The target is a helix-turn-helix transcriptional regulator from Paenibacillus.

Target sequence: MLSLLVESGPETPTLQRESRAEIYVEQVIDFIEMNFSQKITIEDIAHLIGLNRSYLCSLFKQQMNISIQDYLIRYRMDMAAKMLGSTDLSIGDIARSVGYADPLLFSKMFKKVKGASPKHYRSATALT

Starting binder sequence: MSLEEQVRQFVEEMKKTPEYQKASPEKKKQFEEMAKKFLALAKKMKNPTEVEQRRVLRRMNQQAYKIFGTGFIFPLQ

Computed backbone of the complex, before any changes:
């Protein structure tokens, strides 16, 4: 019985293997992207990933040079900024949409992170 | 937008940030070397899926955070 051997095609380029630390960081970021509009605790993330909370916090900070909490705040404010520029939702509705029950706290944090109040930010963005 | 175009967009947007502009020459060199590696990877990947493309950009972003303490929130505008 004669069999033909077929040469494999060109080698597909692949990403270099991720470190375990990079994998855990990606899992935290994925969790935040899927859940930012809801109440999130670091304990919830750690439990889902199967890591000790203190270890996860230290690992994330070492890899990202910011805390998990600070990353979550930045993510929420960036999503809010997109909504301010692309929708007519009220400031209160946007705050709730990005996981802030208190619109006053949202506005204070947005100004701290983005440099202007949500109302002012929307006005400046709408002119573009 | 191709993955190669997205990697180039990442690089150009990062260079506009104050953190890049204020960074030491050593950190700018680190970033340029990282960008070159990811651009080469993007050029070699044929028909990457959207999942594969997002993974590449997220890894680039993790390196930007490690170098500068800042990066982007995906997806990019």
């Amino acid at each position: 019985m004669l069999s033909l051997l077929v040469e494999s095609g060109p080698e597909t380029p692949t990403l270099q293997r991720e470190s375990r630390a990079e994998i855990y960081v990606e899992q935290v970021i994925d969790f935040i992207e899927m859940n930012f509009s809801q109440k999130i605790t670091i304990e919830d993330i750690a439990h889902l990933i199967g890591l000790n909370r203190s270890y996860l916090c230290s690992l994330f900070k070492q890899q990202m040079n910011i805390s998990i909490q600070d990353y979550l705040i930045r993510y929420r404010m960036d999503m809010a900024a997109k909504m301010l520029g692309s929708t007519d939702l009220s400031i209160g509705d946007i705050a709730r949409s990005v996981g802030y029950a208190d619109p006053l706290l949202f506005s204070k944090m947005f100004k701290k992170v983005k440099g202007a109040s949500p109302k002012h930010y929307r006005s400046a963005t709408a002119l573009t | 937008m191709s993955l190669e175009e997205q990697v180039r967009q990442f690089v150009e947007e990062m260079k506009k940030t104050p953190e890049y502009q204020k960074a030491s020459p050593e950190k700018k060199k680190q970033f340029e070397e990282m960008a070159k590696k990811f651009l080469a990877l993007a050029k070699k990947m044929k028909n990457p899926t959207e999942v594969e493309q997002r993974r590449v950009l997220r890894r680039m972003n993790q390196q930007a955070y490690k170098i500068f303490g800042t990066g982007f929130i995906f997806p990019l505008q």

Every structure and binding outcome here is a prediction from a modeled interface, not a measurement.

## Step 1: positions 59 and 69

What is the expected effect of the binder edits R59Y and G69V? They are expected to diminish binding. An aromatic ring replaces a positive charge in helix 4, and a loop loses a flexible glycine. Neither design settles reliably on the target, so contacts cannot explain the difference. The starting sequence remains the best design so far.

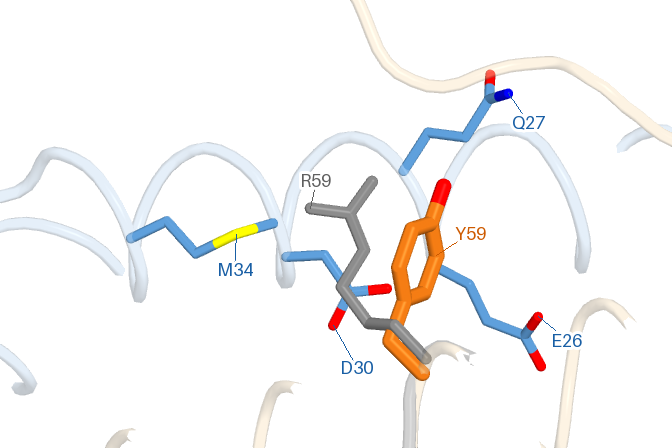
R59Y near target E26, Q27, D30 and M34, with the old binder laid onto the new pose; in close-ups, old side chains are gray, new ones orange and target residues blue. These views use one predicted model apiece and draw its polar contacts as dashes; only those that persist from model to model count as bonds in the text.

## Step 2: positions 52, 58 and 73

How is predicted binding affected by E52D, R58H and I73F? Positively, and a well-defined complex appears. H58, in helix 4, hydrogen-bonds to target E33. F73, in the binder's tail loop, lies against target Y71, R74, Y75 and D78, whose rings and side-chain carbons plausibly suit a flat aromatic group. D52 finds no lasting partner. The credit cannot be divided, and all three edits carry forward.

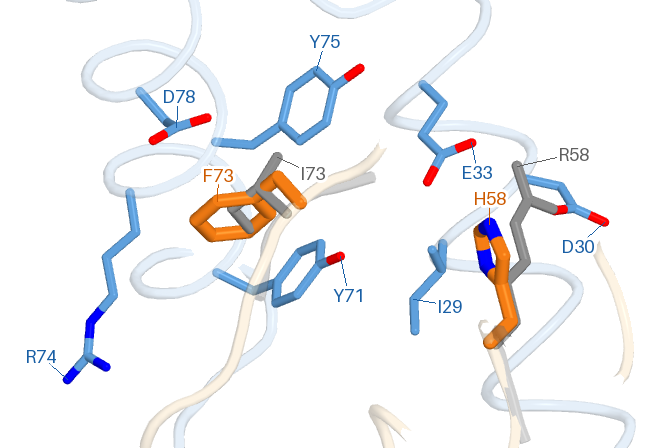
I73F and R58H with target I29, D30, E33, Y71, R74, Y75 and D78.

## Step 3: positions 58 and 59

Might the H58R, R59K variant be expected to bind more poorly? Yes, poorer binding is expected, and its placement becomes uncertain. Before the edits, H58 bonds to target E33, while R59 rests on target L15 and E18 and forms a salt bridge with the latter. Both replacements are positive, so charge alone seems insufficient here. Neither is kept.

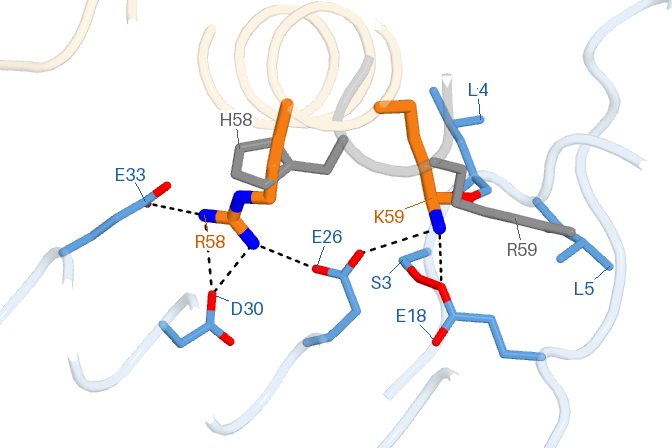
R59K and H58R with target S3, L4, L5, E18, E26, D30 and E33.

## Step 4: positions 54 and 63

Will R54L and Q63N let the binder engage the target more strongly? No, far less strongly in the prediction, with no dependable docking. Binder Q63 only grazes target E22 and Q63, but R54, also in helix 4, forms salt bridges with target D30 and E33. Leucine cannot pair with these acids, making it the likelier culprit. Both edits are dropped.

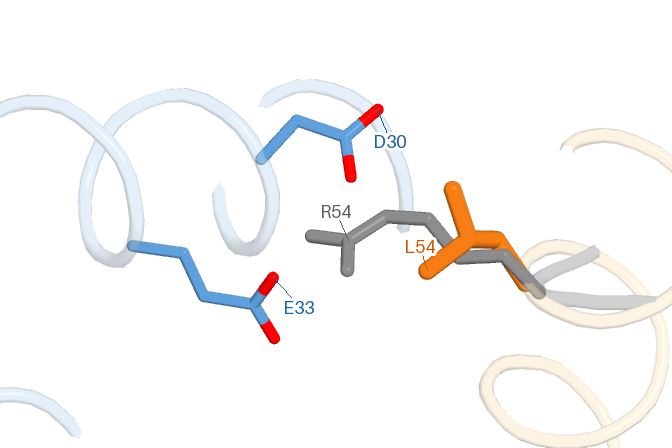
R54L beside target D30 and E33, with the variant laid onto the earlier pose.

## Step 5: positions 62 and 76

Does the Q62V, L76E variant improve predicted binding? No, it is a large regression, and the complex becomes ill-defined. Binder Q62 hydrogen-bonds to the target's E22 backbone and Q63 while nestling against V25 and M64. Valine is shorter, and its side chain cannot make those bonds. L76, in the tail, has no consistent contact to lose, so suspicion falls mainly on Q62V. Neither edit stays.

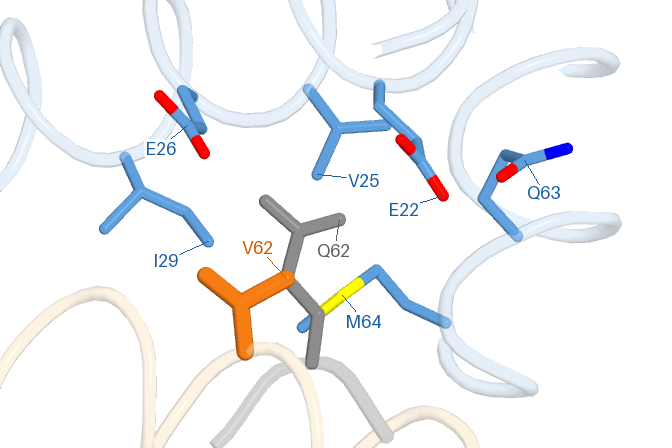
Q62V with target E22, V25, E26, I29, Q63 and M64.

## Step 6: positions 52, 55 and 73

What should D52E, R55L and F73Y do to binding? They are expected to diminish it greatly, and no reliable arrangement remains. Beforehand, D52 has no regular partner, R55 brushes target S8 and E26, and F73 sits on the patch around target Y71 and Y75. Removing a positive charge near acids could hurt, as could adding a hydroxyl to the ring; this step cannot separate them. The best design so far stands.

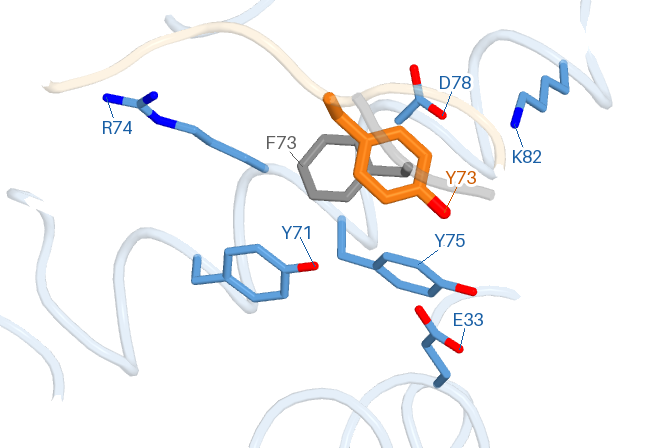
F73Y with target E33, Y71, R74, Y75, D78 and K82, the variant laid onto the earlier pose.

## Step 7: positions 59 and 63

How do R59K and Q63V affect predicted binding? Negatively, though the binder stays docked. K59 pairs with target E22, giving up arginine's hold on L15 and E18, and V63 loses glutamine's faint contacts. Binder R55 takes up contact with target L15 as L41 leaves it, and Q62 loses its bond to the target's E22 backbone. Lysine apparently cannot reproduce arginine's network, although valine may share the blame. Both edits are discarded.

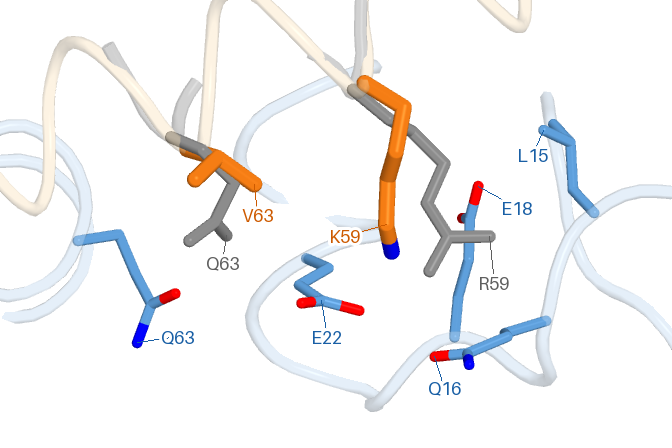
R59K and Q63V with target L15, Q16, E18, E22 and Q63.

## Step 8: positions 41 and 65

Might L41V with Y65F be expected to weaken binding? No; this variant should bind better. V41, in helix 3, gives up leucine's contact with target L15. F65, in helix 4, keeps tyrosine's place against target M64, I66 and Y71, a largely nonpolar surface that may prefer a ring without a hydroxyl. In the tail, the F73 and F74 backbones gain hydrogen bonds to target K82 and Y75, respectively. Both edits join the best design so far.

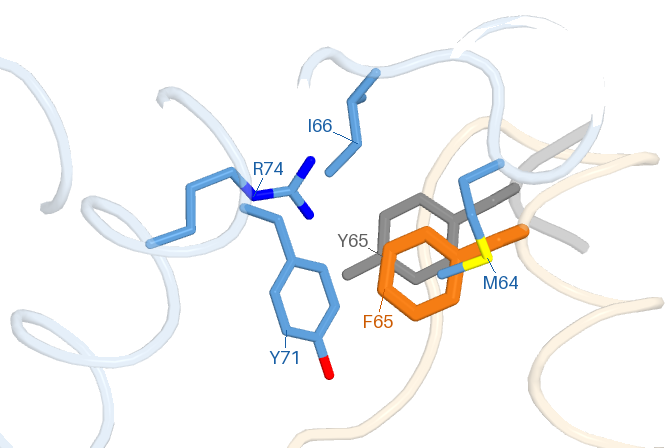
Y65F with target M64, I66, Y71 and R74.

## Step 9: positions 37 and 59

Will K37N and R59H strengthen the binder's hold? No, the predicted hold is much weaker, and the binder's position is unresolved. K37, in helix 3, has no persistent contact, whereas R59 leans on target E18. Histidine is shorter and mostly neutral, so it probably serves this acidic area poorly. The edits are set aside.

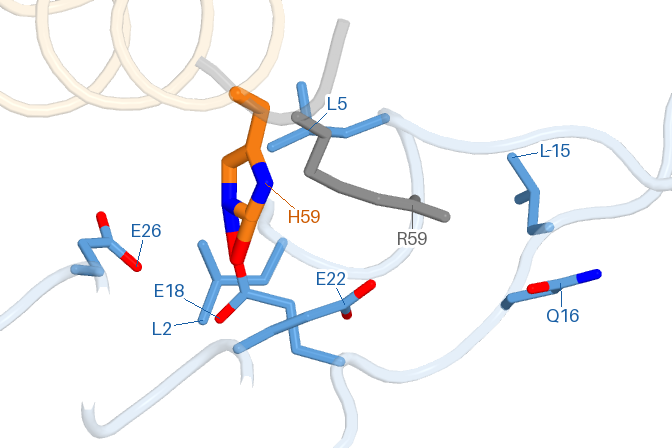
R59H with target L2, L5, L15, Q16, E18, E22 and E26.

## Step 10: positions 55 and 76

Is the R55E, L76F variant an improvement? No, it is a predicted regression. R55 forms a salt bridge with target E18 in the best design so far, and E55 loses it, as might be expected when like charges meet. F76 only skims target K82, just as leucine does. A new bond from the F65 backbone to target N65 evidently does not compensate, and neither edit is kept.

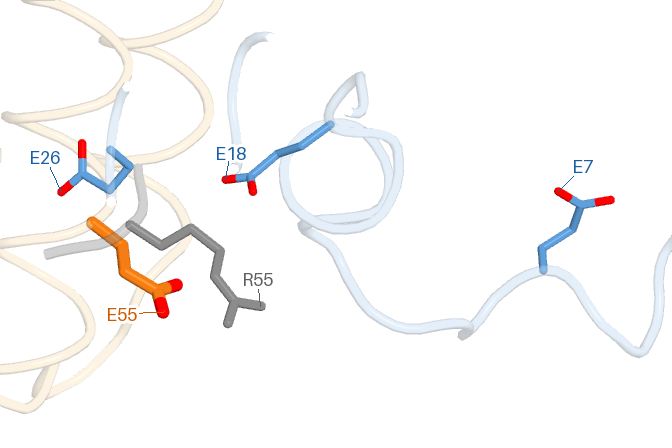
R55E with target E7, E18 and E26.

## Step 11: positions 59 and 73

What effect is expected from R59E and F73D? Binding should fall sharply, and the model no longer places the binder with confidence. E59 puts a negative charge where arginine meets target E18. D73 removes the ring that covers target Y71, R74, Y75 and D78, and brings an acid toward that aspartate. Either could be enough, and both are rejected.

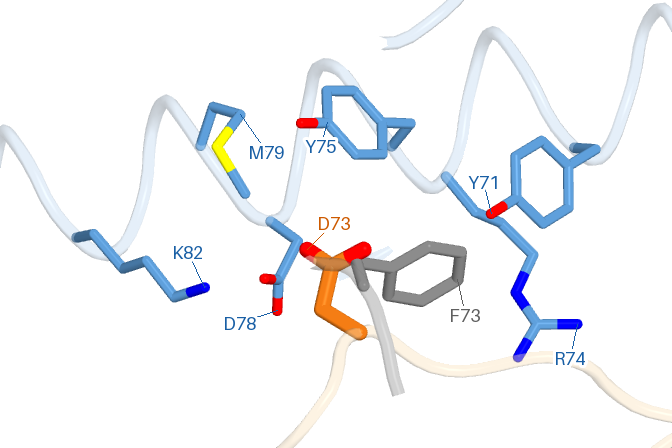
F73D with target Y71, R74, Y75, D78, M79 and K82, the variant laid onto the earlier pose.

## Step 12: positions 54 and 67

How does predicted binding respond to R54K and I67T? Positively. R54 bridges target E26 and D30, and K54 retains the D30 link. Binder H58 now touches and hydrogen-bonds to target E26, and the F65 backbone bonds to target N65, while the G69 backbone loses its bond to target R74. Neither residue at 67, in helix 4, engages the target steadily. Lysine may leave room for H58 while preserving the charge, though neither edit is tested alone. Both carry forward.

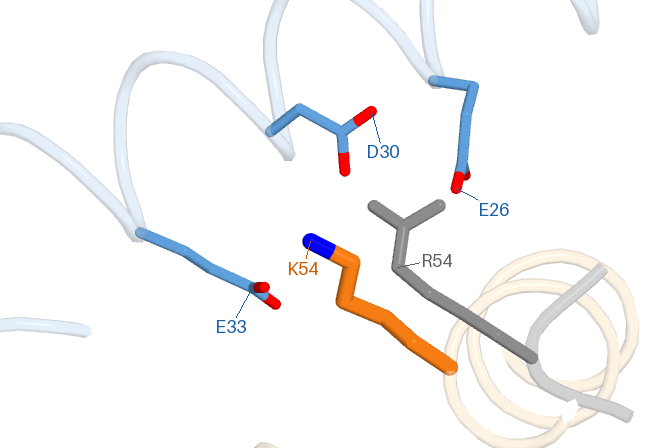
R54K with target E26, D30 and E33.

## Step 13: positions 37 and 44

Might K37F and K44E, both in helix 3, make binding poorer? Yes, poorer binding is expected. F37 settles onto target P13, T14 and L15, where lysine barely reaches T14 and L15, and E44 trades a glancing touch on target T14 for contact with V6. However, hydrogen bonds from binder Q62 to target Q63 and from binder Q63 to target E22 disappear. Extra packing here may disturb helix 4, and losing positive charge could also hurt. The lysines stay.

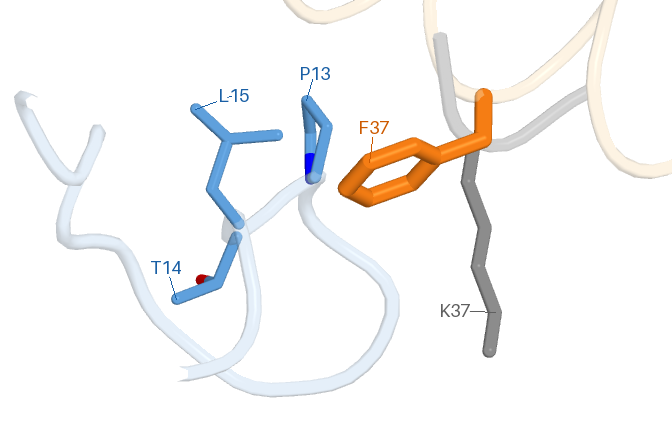
K37F with target P13, T14 and L15.

## Step 14: positions 72 and 73

Will F72L and F73Y let the binder engage more strongly? Yes, more strongly in the model. Neither residue at 72 holds onto the target. Y73 covers the same target patch as phenylalanine, Y71, R74, Y75 and D78, and its backbone now bonds to K82, while H58 lets go of target E26. The contacts do not fully explain the gain. Still, tyrosine fits here, suggesting that D52E or R55L lies behind the loss in step 6. Both tail edits are kept.

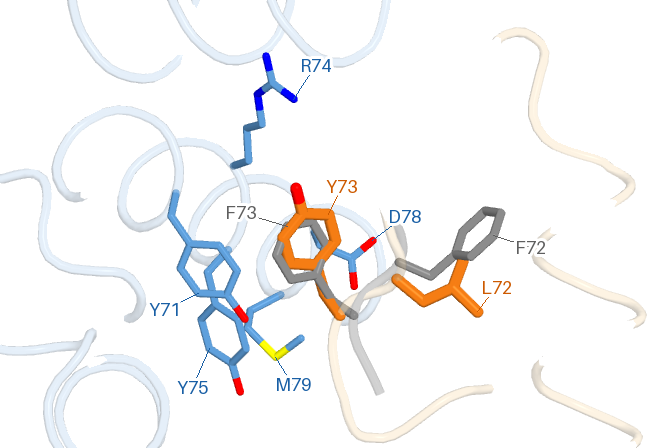
F73Y and F72L with target Y71, R74, Y75, D78 and M79.

## Step 15: positions 59 and 65

Does the R59M, F65P variant bring better binding? No, a large regression is predicted, with no settled complex. R59 bonds to the target's Q16 backbone, rests on E18 and pairs with E22; methionine is long but uncharged. F65 covers target M64, I66 and Y71 and bonds through its backbone to N65; proline removes the aromatic ring and may distort helix 4. Neither edit survives.

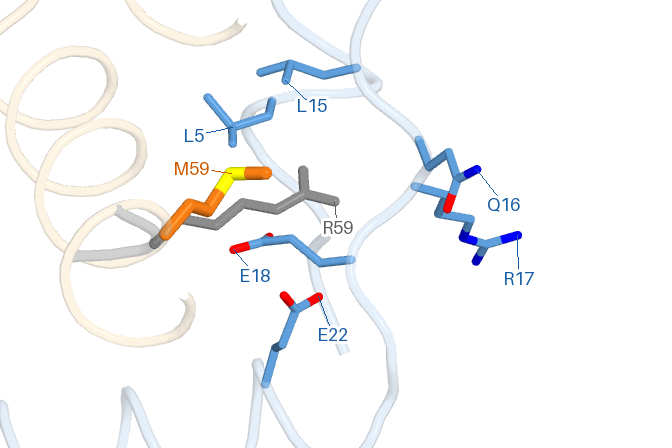
R59M with target L5, L15, Q16, R17, E18 and E22, the variant laid onto the earlier pose.

## Step 16: positions 44, 54 and 65

What is the expected effect of K44F, K54H and F65L? They are expected to diminish binding greatly, leaving the docking uncertain. K44 has no stable partner, but K54 pairs with target D30 and E33, which mostly neutral histidine would do less well. Leucine at 65 stays nonpolar, yet may cover target M64, I66 and Y71 less fully than a ring. The cause cannot be isolated, and all three are dropped.

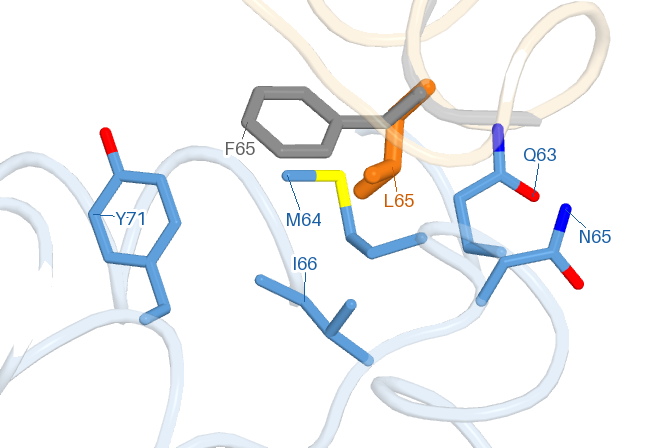
F65L with target Q63, M64, N65, I66 and Y71, the variant laid onto the earlier pose.

## What the predictions favor

The overall best comes from step 14. It carries L41V, E52D, R54K, R58H, Y65F, I67T, F72L and I73Y, has a confidently modeled interface, and is predicted to bind far better than the start.

Final binder sequence: MSLEEQVRQFVEEMKKTPEYQKASPEKKKQFEEMAKKFLAVAKKMKNPTEVDQKRVLHRMNQQAFKTFGTGLYFPLQ

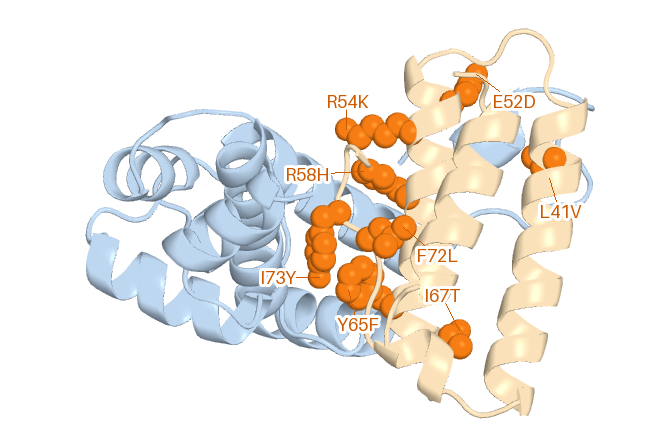
The final complex, target pale blue and binder pale orange, with side chains that differ from the start as orange spheres.

Because edits always come in groups, the preferences at single positions are inferences. The predictions favor long, positive side chains on helix 4 facing the target's acids: K54 for D30 and E33, R55 for E26, and R59 for E18 and E22. Among them, H58 supplies a hydrogen bond to target E33. Glutamines at binder 62 and 63 bond to target E22, and Q62 also reaches target V25, Q63 and M64.

Aromatic rings are favored at binder 65, against target M64, I66 and Y71, and at 73, against target Y71, R74, Y75 and D78. The tail's backbone adds bonds to target Y75 and K82, while nonpolar F38 and V41 meet target L15 in the final model.

The predictions argue against removing or reversing the positive charges at 54, 55 and 59, replacing R59 even with lysine, shortening the glutamines, giving up either ring, or adding helix 3 packing at the expense of the hydrogen bonds along helix 4.